The target is the PSP1 C-terminal domain-containing protein from Jenstvirus jenst.

Target sequence: MVNYIIGVKFDDCSYSKEYDFKYECEVIDIGIGDKVVVETRHGLQIATVKTVIRLAIGETYERATAWVIQKIDMTTHNRRKFREKEAKKLKARLEERRQQLEDSIVYNMLAQSDPEFAKLLSDYTRLVNS

Starting minibinder: MSLIDWMKKNLRAFQKKRERLRKEGRLKELRYKSKGKVDGGDTATIEYNPKKNELEAVLRDKDGKELSINAVIAPPNN

Folding the sequences together gives this model.
Amino acid sequence: MVNYIIGVKFDDCSYSKEYDFKYECEVIDIGIGDKVVVETRHGLQIATVKTVIRLAIGETYERATAWVIQKIDMTTHNRRKFREKEAKKLKARLEERRQQLEDSIVYNMLAQSDPEFAKLLSDYTRLVNS
Amino acid sequence: MSLIDWMKKNLRAFQKKRERLRKEGRLKELRYKSKGKVDGGDTATIEYNPKKNELEAVLRDKDGKELSINAVIAPPNN
């Protein structure tokens, strides 16, 4: 187990006071910018991590008397949002490609069922490719 | 000034230097080293480790004996 001092801020003002909390873990899973739940004399509160300092073995920091309880894990929610965004992009590309191919498909279908259309299409194709 | 407070001061200075170099496109040139006295007469030295993206601090007593090694996790490079 490794001991850390986690500095947090309760609002986004750059001049607001930073408060220190204790944290213990085997492998650090909290980084600068993360949201954490901390215990305060007013109950549990949410704060933003601003500093993460690893203590040496046996070292203490007397100004930090309360604990970080947990990181707020948005991983699953953020993964869903990313998938939805990527799916919309892929759908738009599919629709764009469908539009590009539509005339070719229609012309070929008409040529299969109408010999006069097939003749005109053949004549046009030869003219454009010459 | 406590060791922890001294380490936070240096993180702030480091972040300002890093941001300036980032805006100038010179982030690869980023280096940082500082030495100072902390409470109790001990000497602290801090240096940026680019491979770990961390500030590493060493606390020494009056005789130069290493008392502790602490790390300050720095912000991401992005």

All structures and binding changes here are computed predictions, not measurements.

## Mutant 1

With valine 72 changed to leucine, predicted affinity falls sharply from the starting design, which remains the current lead. Val72, on the binder's fourth strand, rests against target Ile53, whereas the mutant cannot be placed reliably. Leucine branches farther from the backbone and may suit this strand less well.

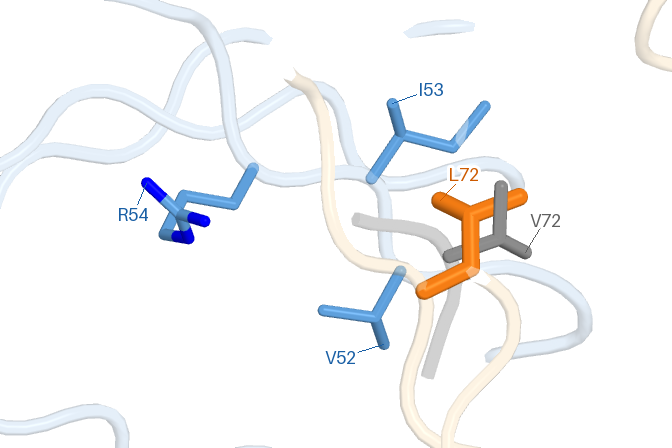
Valine 72 to leucine, overlaid on the earlier pose near target Val52, Ile53 and Arg54, with the old side chain gray, the new one orange and target residues blue. The close-ups each come from a single predicted structure, whose polar contacts are dashed; the text follows the consensus of the predictions, so the two can differ.

## Mutant 2

Lysine 8 to glutamate with leucine 11 to phenylalanine produces much looser predicted binding than the current lead. On the binder's first helix, Lys8 forms salt bridges with target Glu18 and Asp20 and lies against Thr51 and Ile53, while Leu11 only grazes Thr51. No dependable pose emerges, and either mutation could be responsible.

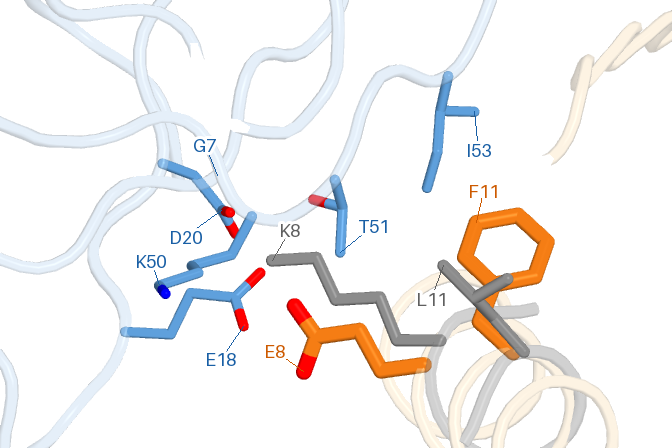
Lysine 8 to glutamate and leucine 11 to phenylalanine, overlaid on the earlier pose near target Glu18, Asp20 and Thr51.

## Mutant 3

If lysine 8 to glutamate is made alone, predicted binding goes down steeply, again with an uncertain pose. The charge reversal is therefore sufficient, probably because it removes both salt bridges and sets an acid beside two target acids.

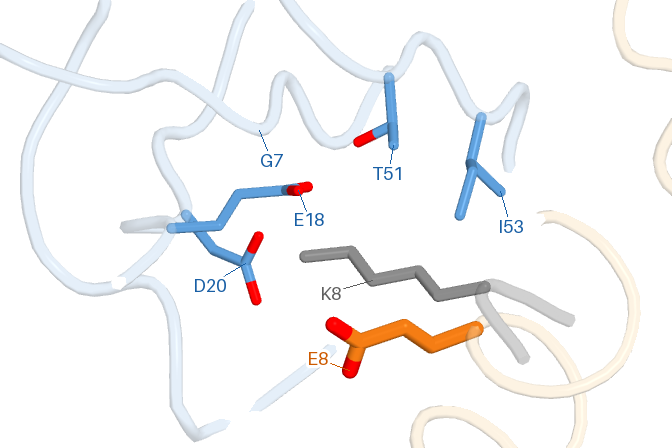
Lysine 8 to glutamate, overlaid on the earlier pose near target Glu18 and Asp20.

## Mutant 4

Introducing aspartate 5 to asparagine, leucine 11 to valine, serine 68 to isoleucine and alanine 71 to leucine brings a large predicted impairment. Binder Asn5 keeps a hydrogen bond to target Tyr61 but loses the salt bridge to Arg63. Val11 still skims target Thr51, Ile68 gains contact with Glu59, and Leu71 preserves the backbone pairing with Arg54. Binder Ile4 also slips off target Ile53. The lost charge pair may matter, but no mutation is isolated.

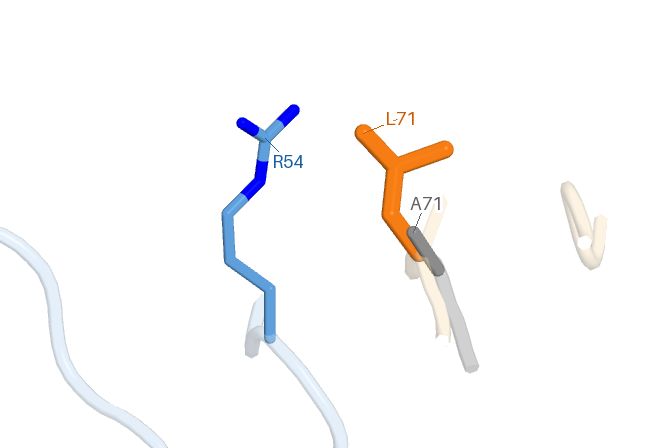
Alanine 71 to leucine beside target Arg54.

## Mutant 5

The modelled interaction with the serine 2 to glutamate mutant suffers badly. Ser2, near the binder's amino terminus, only brushes target Tyr61, and the mutant has no trustworthy pose. So light a contact does not explain the loss.

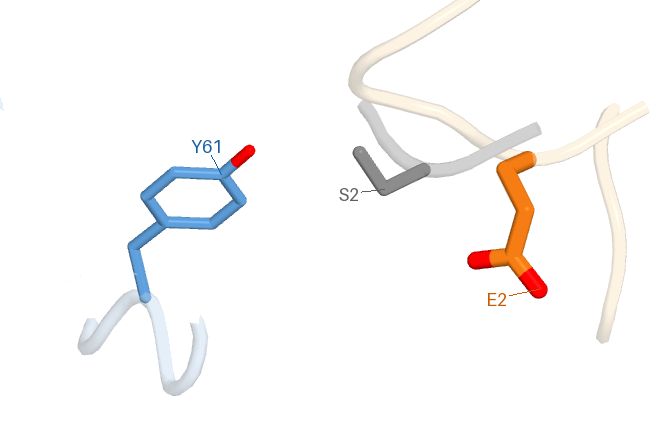
Serine 2 to glutamate, overlaid on the earlier pose near target Tyr61.

## Mutant 6

With lysine 8 changed to glutamine, predicted affinity is far below that of the current lead, and placement is unreliable. Neutral glutamine cannot form salt bridges with target Glu18 and Asp20. Taken with the glutamate result, this suggests that the site needs a positive charge.

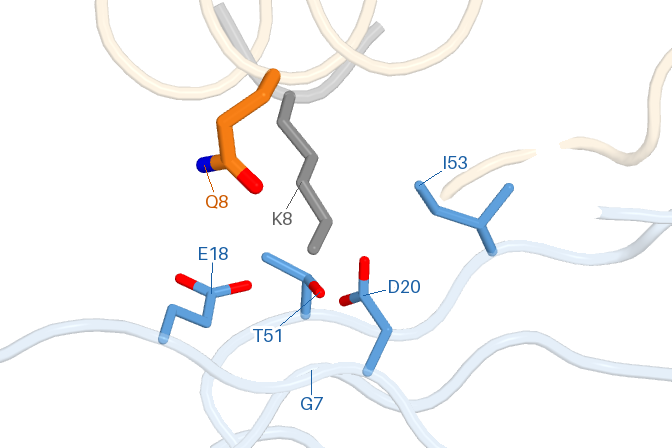
Lysine 8 to glutamine, overlaid on the earlier pose near target Glu18 and Asp20.

## Mutant 7

Serine 34 to glycine with isoleucine 69 to threonine produces tighter predicted binding, and this mutant becomes the current lead. Position 34, on the binder's first strand, has no lasting target contact either way, and Thr69 skims target Ala56 as isoleucine did. The contacts leave the gain unexplained.

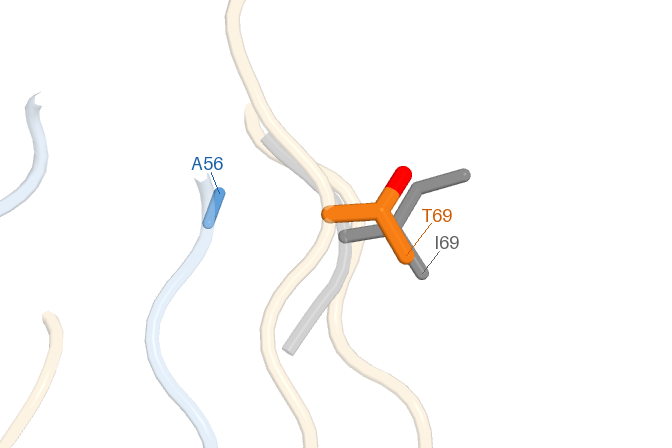
Isoleucine 69 to threonine beside target Ala56.

## Mutant 8

If isoleucine 4 is changed to aspartate, predicted binding drops steeply and no credible pose remains. In the current lead, this helix residue nestles against target Ile53, Leu55 and Tyr61. Burying a charge in that hydrophobic patch is likely to be costly.

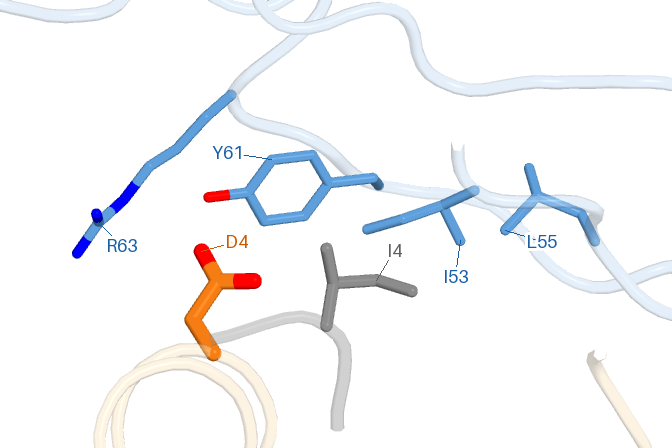
Isoleucine 4 to aspartate, overlaid on the earlier pose near target Ile53, Leu55 and Tyr61.

## Mutant 9

For binder arginine 20 to lysine, the computed verdict is severe impairment, with no reliable pose. This helix position has no persistent target contact and keeps its charge, so the interface offers no explanation.

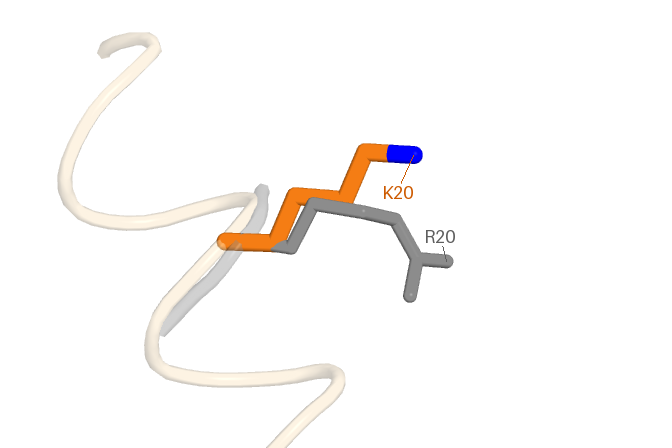
Arginine 20 to lysine, overlaid on the earlier pose, with no target residue close enough to draw.

## Mutant 10

The predicted interaction with the asparagine 70 to tyrosine mutant benefits, making it the current lead. On the binder's fourth strand, Asn70 touches target Leu55 and hydrogen-bonds to the Ala56 backbone. Tyr70 instead spreads across Leu55, Ala56 and Glu59 and hydrogen-bonds to Glu59. A broad ring with a polar tip seems well suited to this partly hydrophobic, partly acidic loop. Elsewhere, binder Lys8 settles against target Glu18, while binder Asp5 loses its bond to target Tyr61.

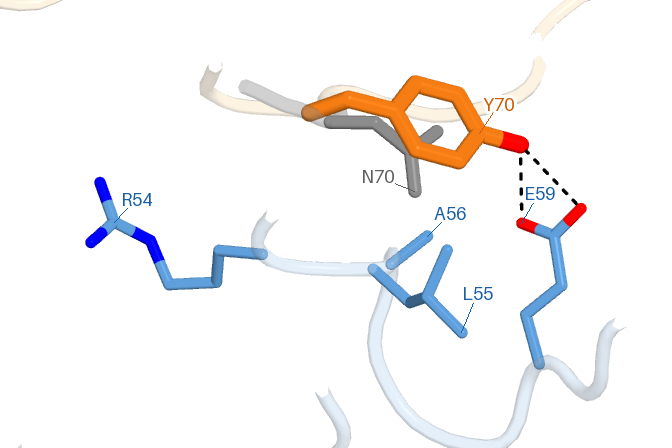
Asparagine 70 to tyrosine beside target Leu55, Ala56 and Glu59.

## Mutant 11

With binder arginine 18 to glutamine, lysine 35 to arginine, aspartate 42 to arginine and glutamate 54 to leucine, predicted affinity increases, and all four are carried into the current lead. None of the new residues contacts the target consistently, and binder position 54 gives up a salt bridge to target Arg54. However, binder Leu11 now sits against target Ile32 and Thr51, and binder Arg12 against target Lys50. The helix may be better seated, though no single mutation can take the credit.

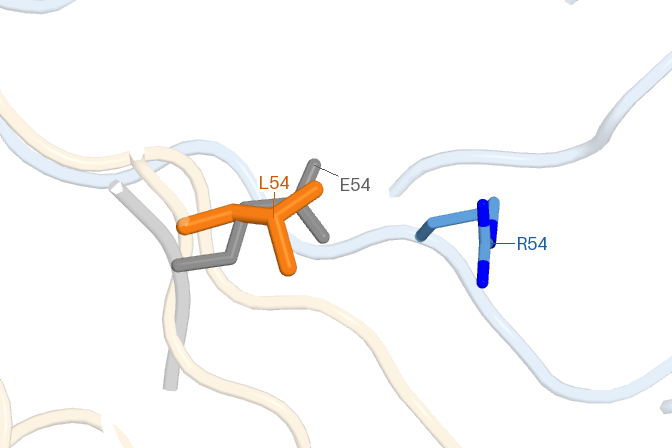
Binder glutamate 54 to leucine near target Arg54.

## Mutant 12

Leucine 11 to valine with alanine 71 to glycine produces far looser predicted binding than the current lead. The shorter Val11 loses target Ile32 and scarcely reaches Thr51. Gly71 keeps the backbone bond to target Arg54 but has no side chain to rest on it. Binder Lys8 and Arg12 also shed contacts, so both helix and strand are affected.

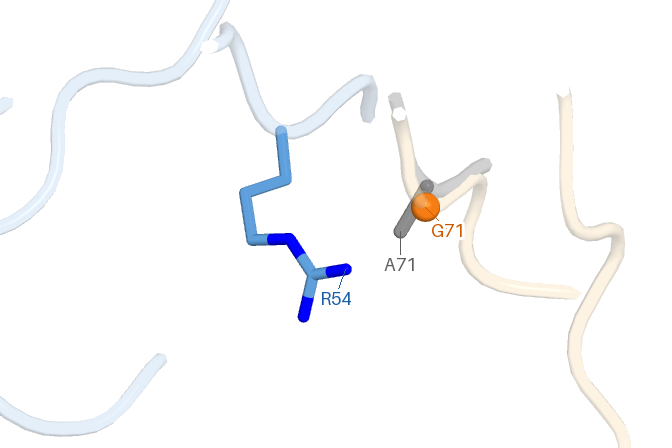
Alanine 71 to glycine beside target Arg54.

## Mutant 13

If alanine 71 to glycine is paired with valine 72 to isoleucine, predicted binding stays about level, and the current lead stands. Gly71 still pairs with the target Arg54 backbone, and Ile72 covers target Ile53 as valine did. Unlike leucine, both branch at the beta carbon, which generally favors strands. Unless Ile72 is compensating for glycine, this points to Val11 as the main liability in mutant 12.

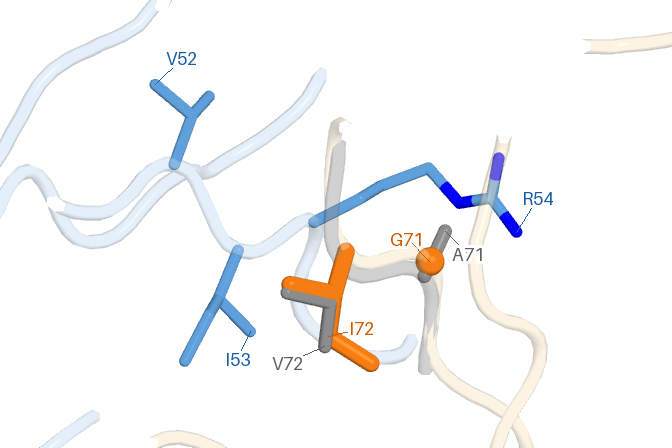
Alanine 71 to glycine and valine 72 to isoleucine beside target Val52, Ile53 and Arg54.

## Mutant 14

Introducing tyrosine 70 to aspartate gives a large predicted impairment. Asp70 hydrogen-bonds to the target Ala56 backbone but gives up the ring's coverage of the loop and puts a negative charge near target Glu59. Lost packing and repulsion plausibly both contribute.

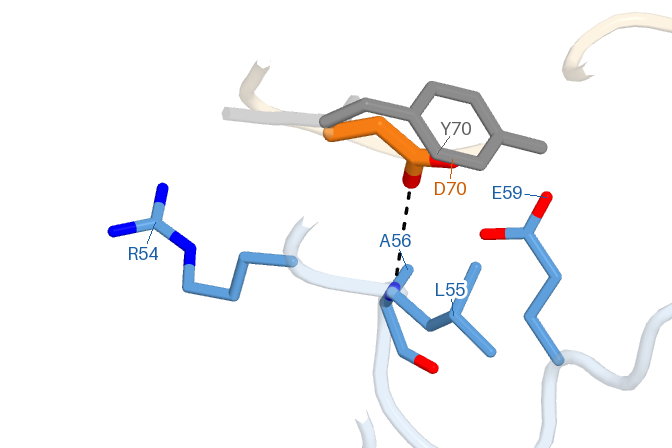
Tyrosine 70 to aspartate beside target Leu55, Ala56 and Glu59.

## Mutant 15

The modelled interaction suffers greatly with tyrosine 70 to leucine plus proline 75 to valine. Leu70 only brushes target Ala56 and cannot hydrogen-bond to Glu59. Val75, in the loop after the binder's strand, hardly reaches target Ile32, which proline leans on. Binder Leu11 loses Ile32 too. The two mutations' effects cannot be separated.

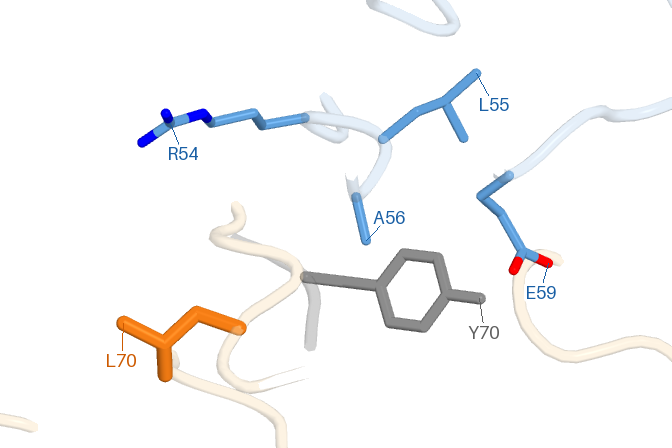
Tyrosine 70 to leucine beside target Leu55, Ala56 and Glu59.

## Mutant 16

With isoleucine 4 to valine, methionine 7 to tyrosine, glutamine 15 to phenylalanine and alanine 71 to serine, predicted affinity decreases sharply. Binder Val4 and Tyr7 still meet target Ile53, and Phe15 grazes Lys50 instead of Ile32. The pose shifts, however, and Ser71 loses the backbone bond to target Arg54, which binder Thr69 now contacts. Altered strand pairing may be the cost, but its cause is not isolated.

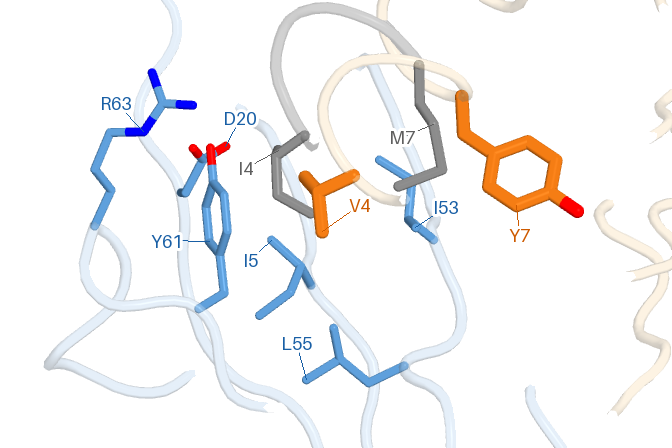
Isoleucine 4 to valine and methionine 7 to tyrosine near target Ile5, Ile53 and Tyr61.

## Mutant 17

Glutamine 15 to glutamate with asparagine 77 to aspartate produces roughly equivalent predicted binding, and neither is kept. Binder Glu15 still skims target Ile32 and now also Lys50, while position 77 makes no stable target contact. Both probably lie too far to the periphery for added charge to matter.

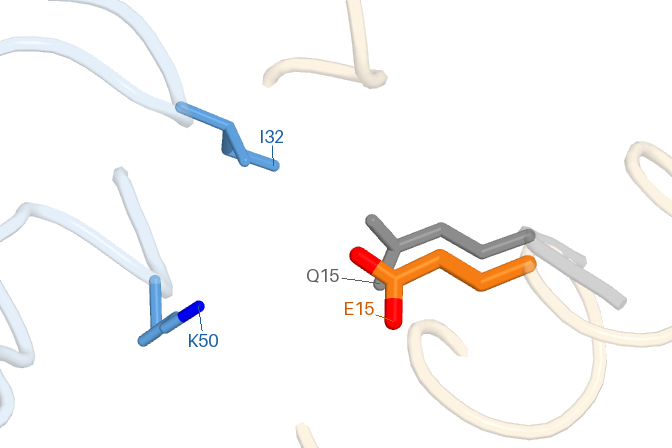
Glutamine 15 to glutamate near target Ile32 and Lys50.

## Mutant 18

If tyrosine 70 is changed to glycine, predicted binding goes down heavily. Gly70 merely grazes target Arg54, the contacts with Leu55, Ala56 and Glu59 vanish, and binder Lys8 loses its salt bridge to target Glu18. Glycine adds no repelling charge, so losing the tyrosine side chain appears to be enough, although a more flexible strand may contribute.

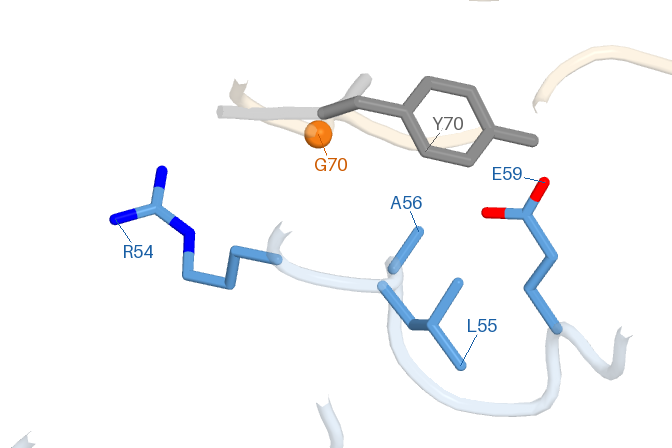
Tyrosine 70 to glycine beside target Arg54, Leu55, Ala56 and Glu59.

## Mutant 19

When serine 2 to glutamate is introduced into the current lead, the computed verdict is essentially no change, and it is not kept. Ser2 only brushes target Arg63, whereas Glu2 forms a salt bridge with it. An exposed charge pair may add little, particularly as binder Asp5 already engages that arginine. The same mutation was strongly disfavored in the starting design, so its effect appears to depend on the background.

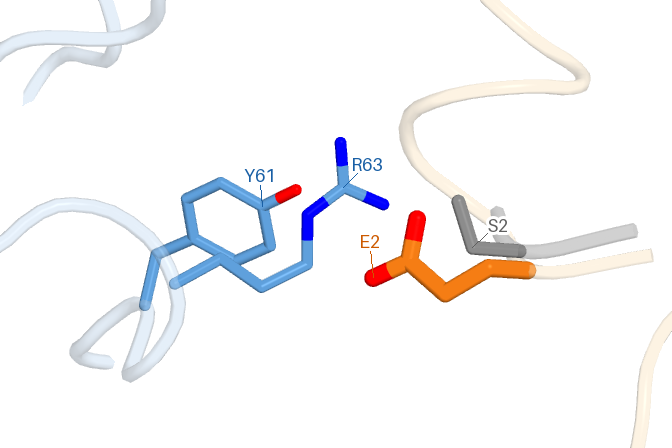
Serine 2 to glutamate near target Tyr61 and Arg63.

## What the predictions favor

The best design overall is mutant 11, which also carries the mutations of mutants 7 and 10. It has a confidently modelled interface and is predicted to bind far better than the start.

Final sequence: MSLIDWMKKNLRAFQKKQERLRKEGRLKELRYKGRGKVDGGRTATIEYNPKKNLLEAVLRDKDGKELSTYAVIAPPNN

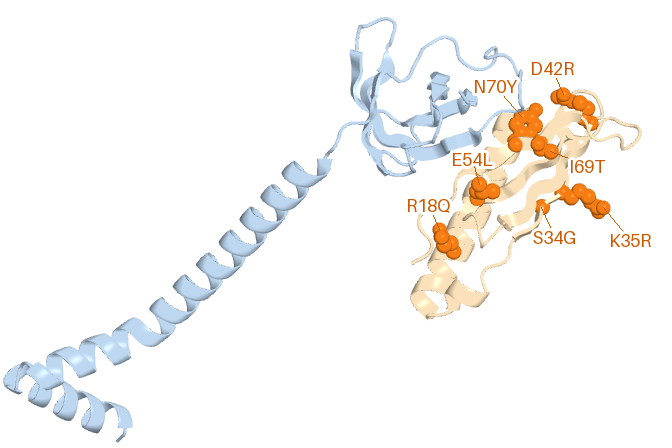
The final complex, with the target pale blue, the binder pale orange and side chains that differ from the start as orange spheres.

The predictions favor a binder that pairs a strand with the target and lays a helix alongside. Binder positions 71 and 73 make backbone hydrogen bonds to target Arg54 and Val52. Target Ile53 gathers hydrophobic side chains from Ile4, Met7 and position 72, where valine or isoleucine appears to fit. Position 70 does best with tyrosine, covering target Leu55 and Ala56 and bonding to Glu59.

On the helix, the predictions favor a positive Lys8 facing target Glu18 and Asp20. Binder Arg12 also pairs with target Glu18 and binder Asp5 with target Arg63, while Leu11 and Pro75 cover target Ile32, though none of these four is tested alone.

The changes to avoid are neutralizing or reversing the charge at 8, placing an acid at 4, putting leucine at 72, replacing Tyr70 with a small or acidic residue and, probably, shortening Leu11. Extra charge pairs at the rim bring no evident predicted gain.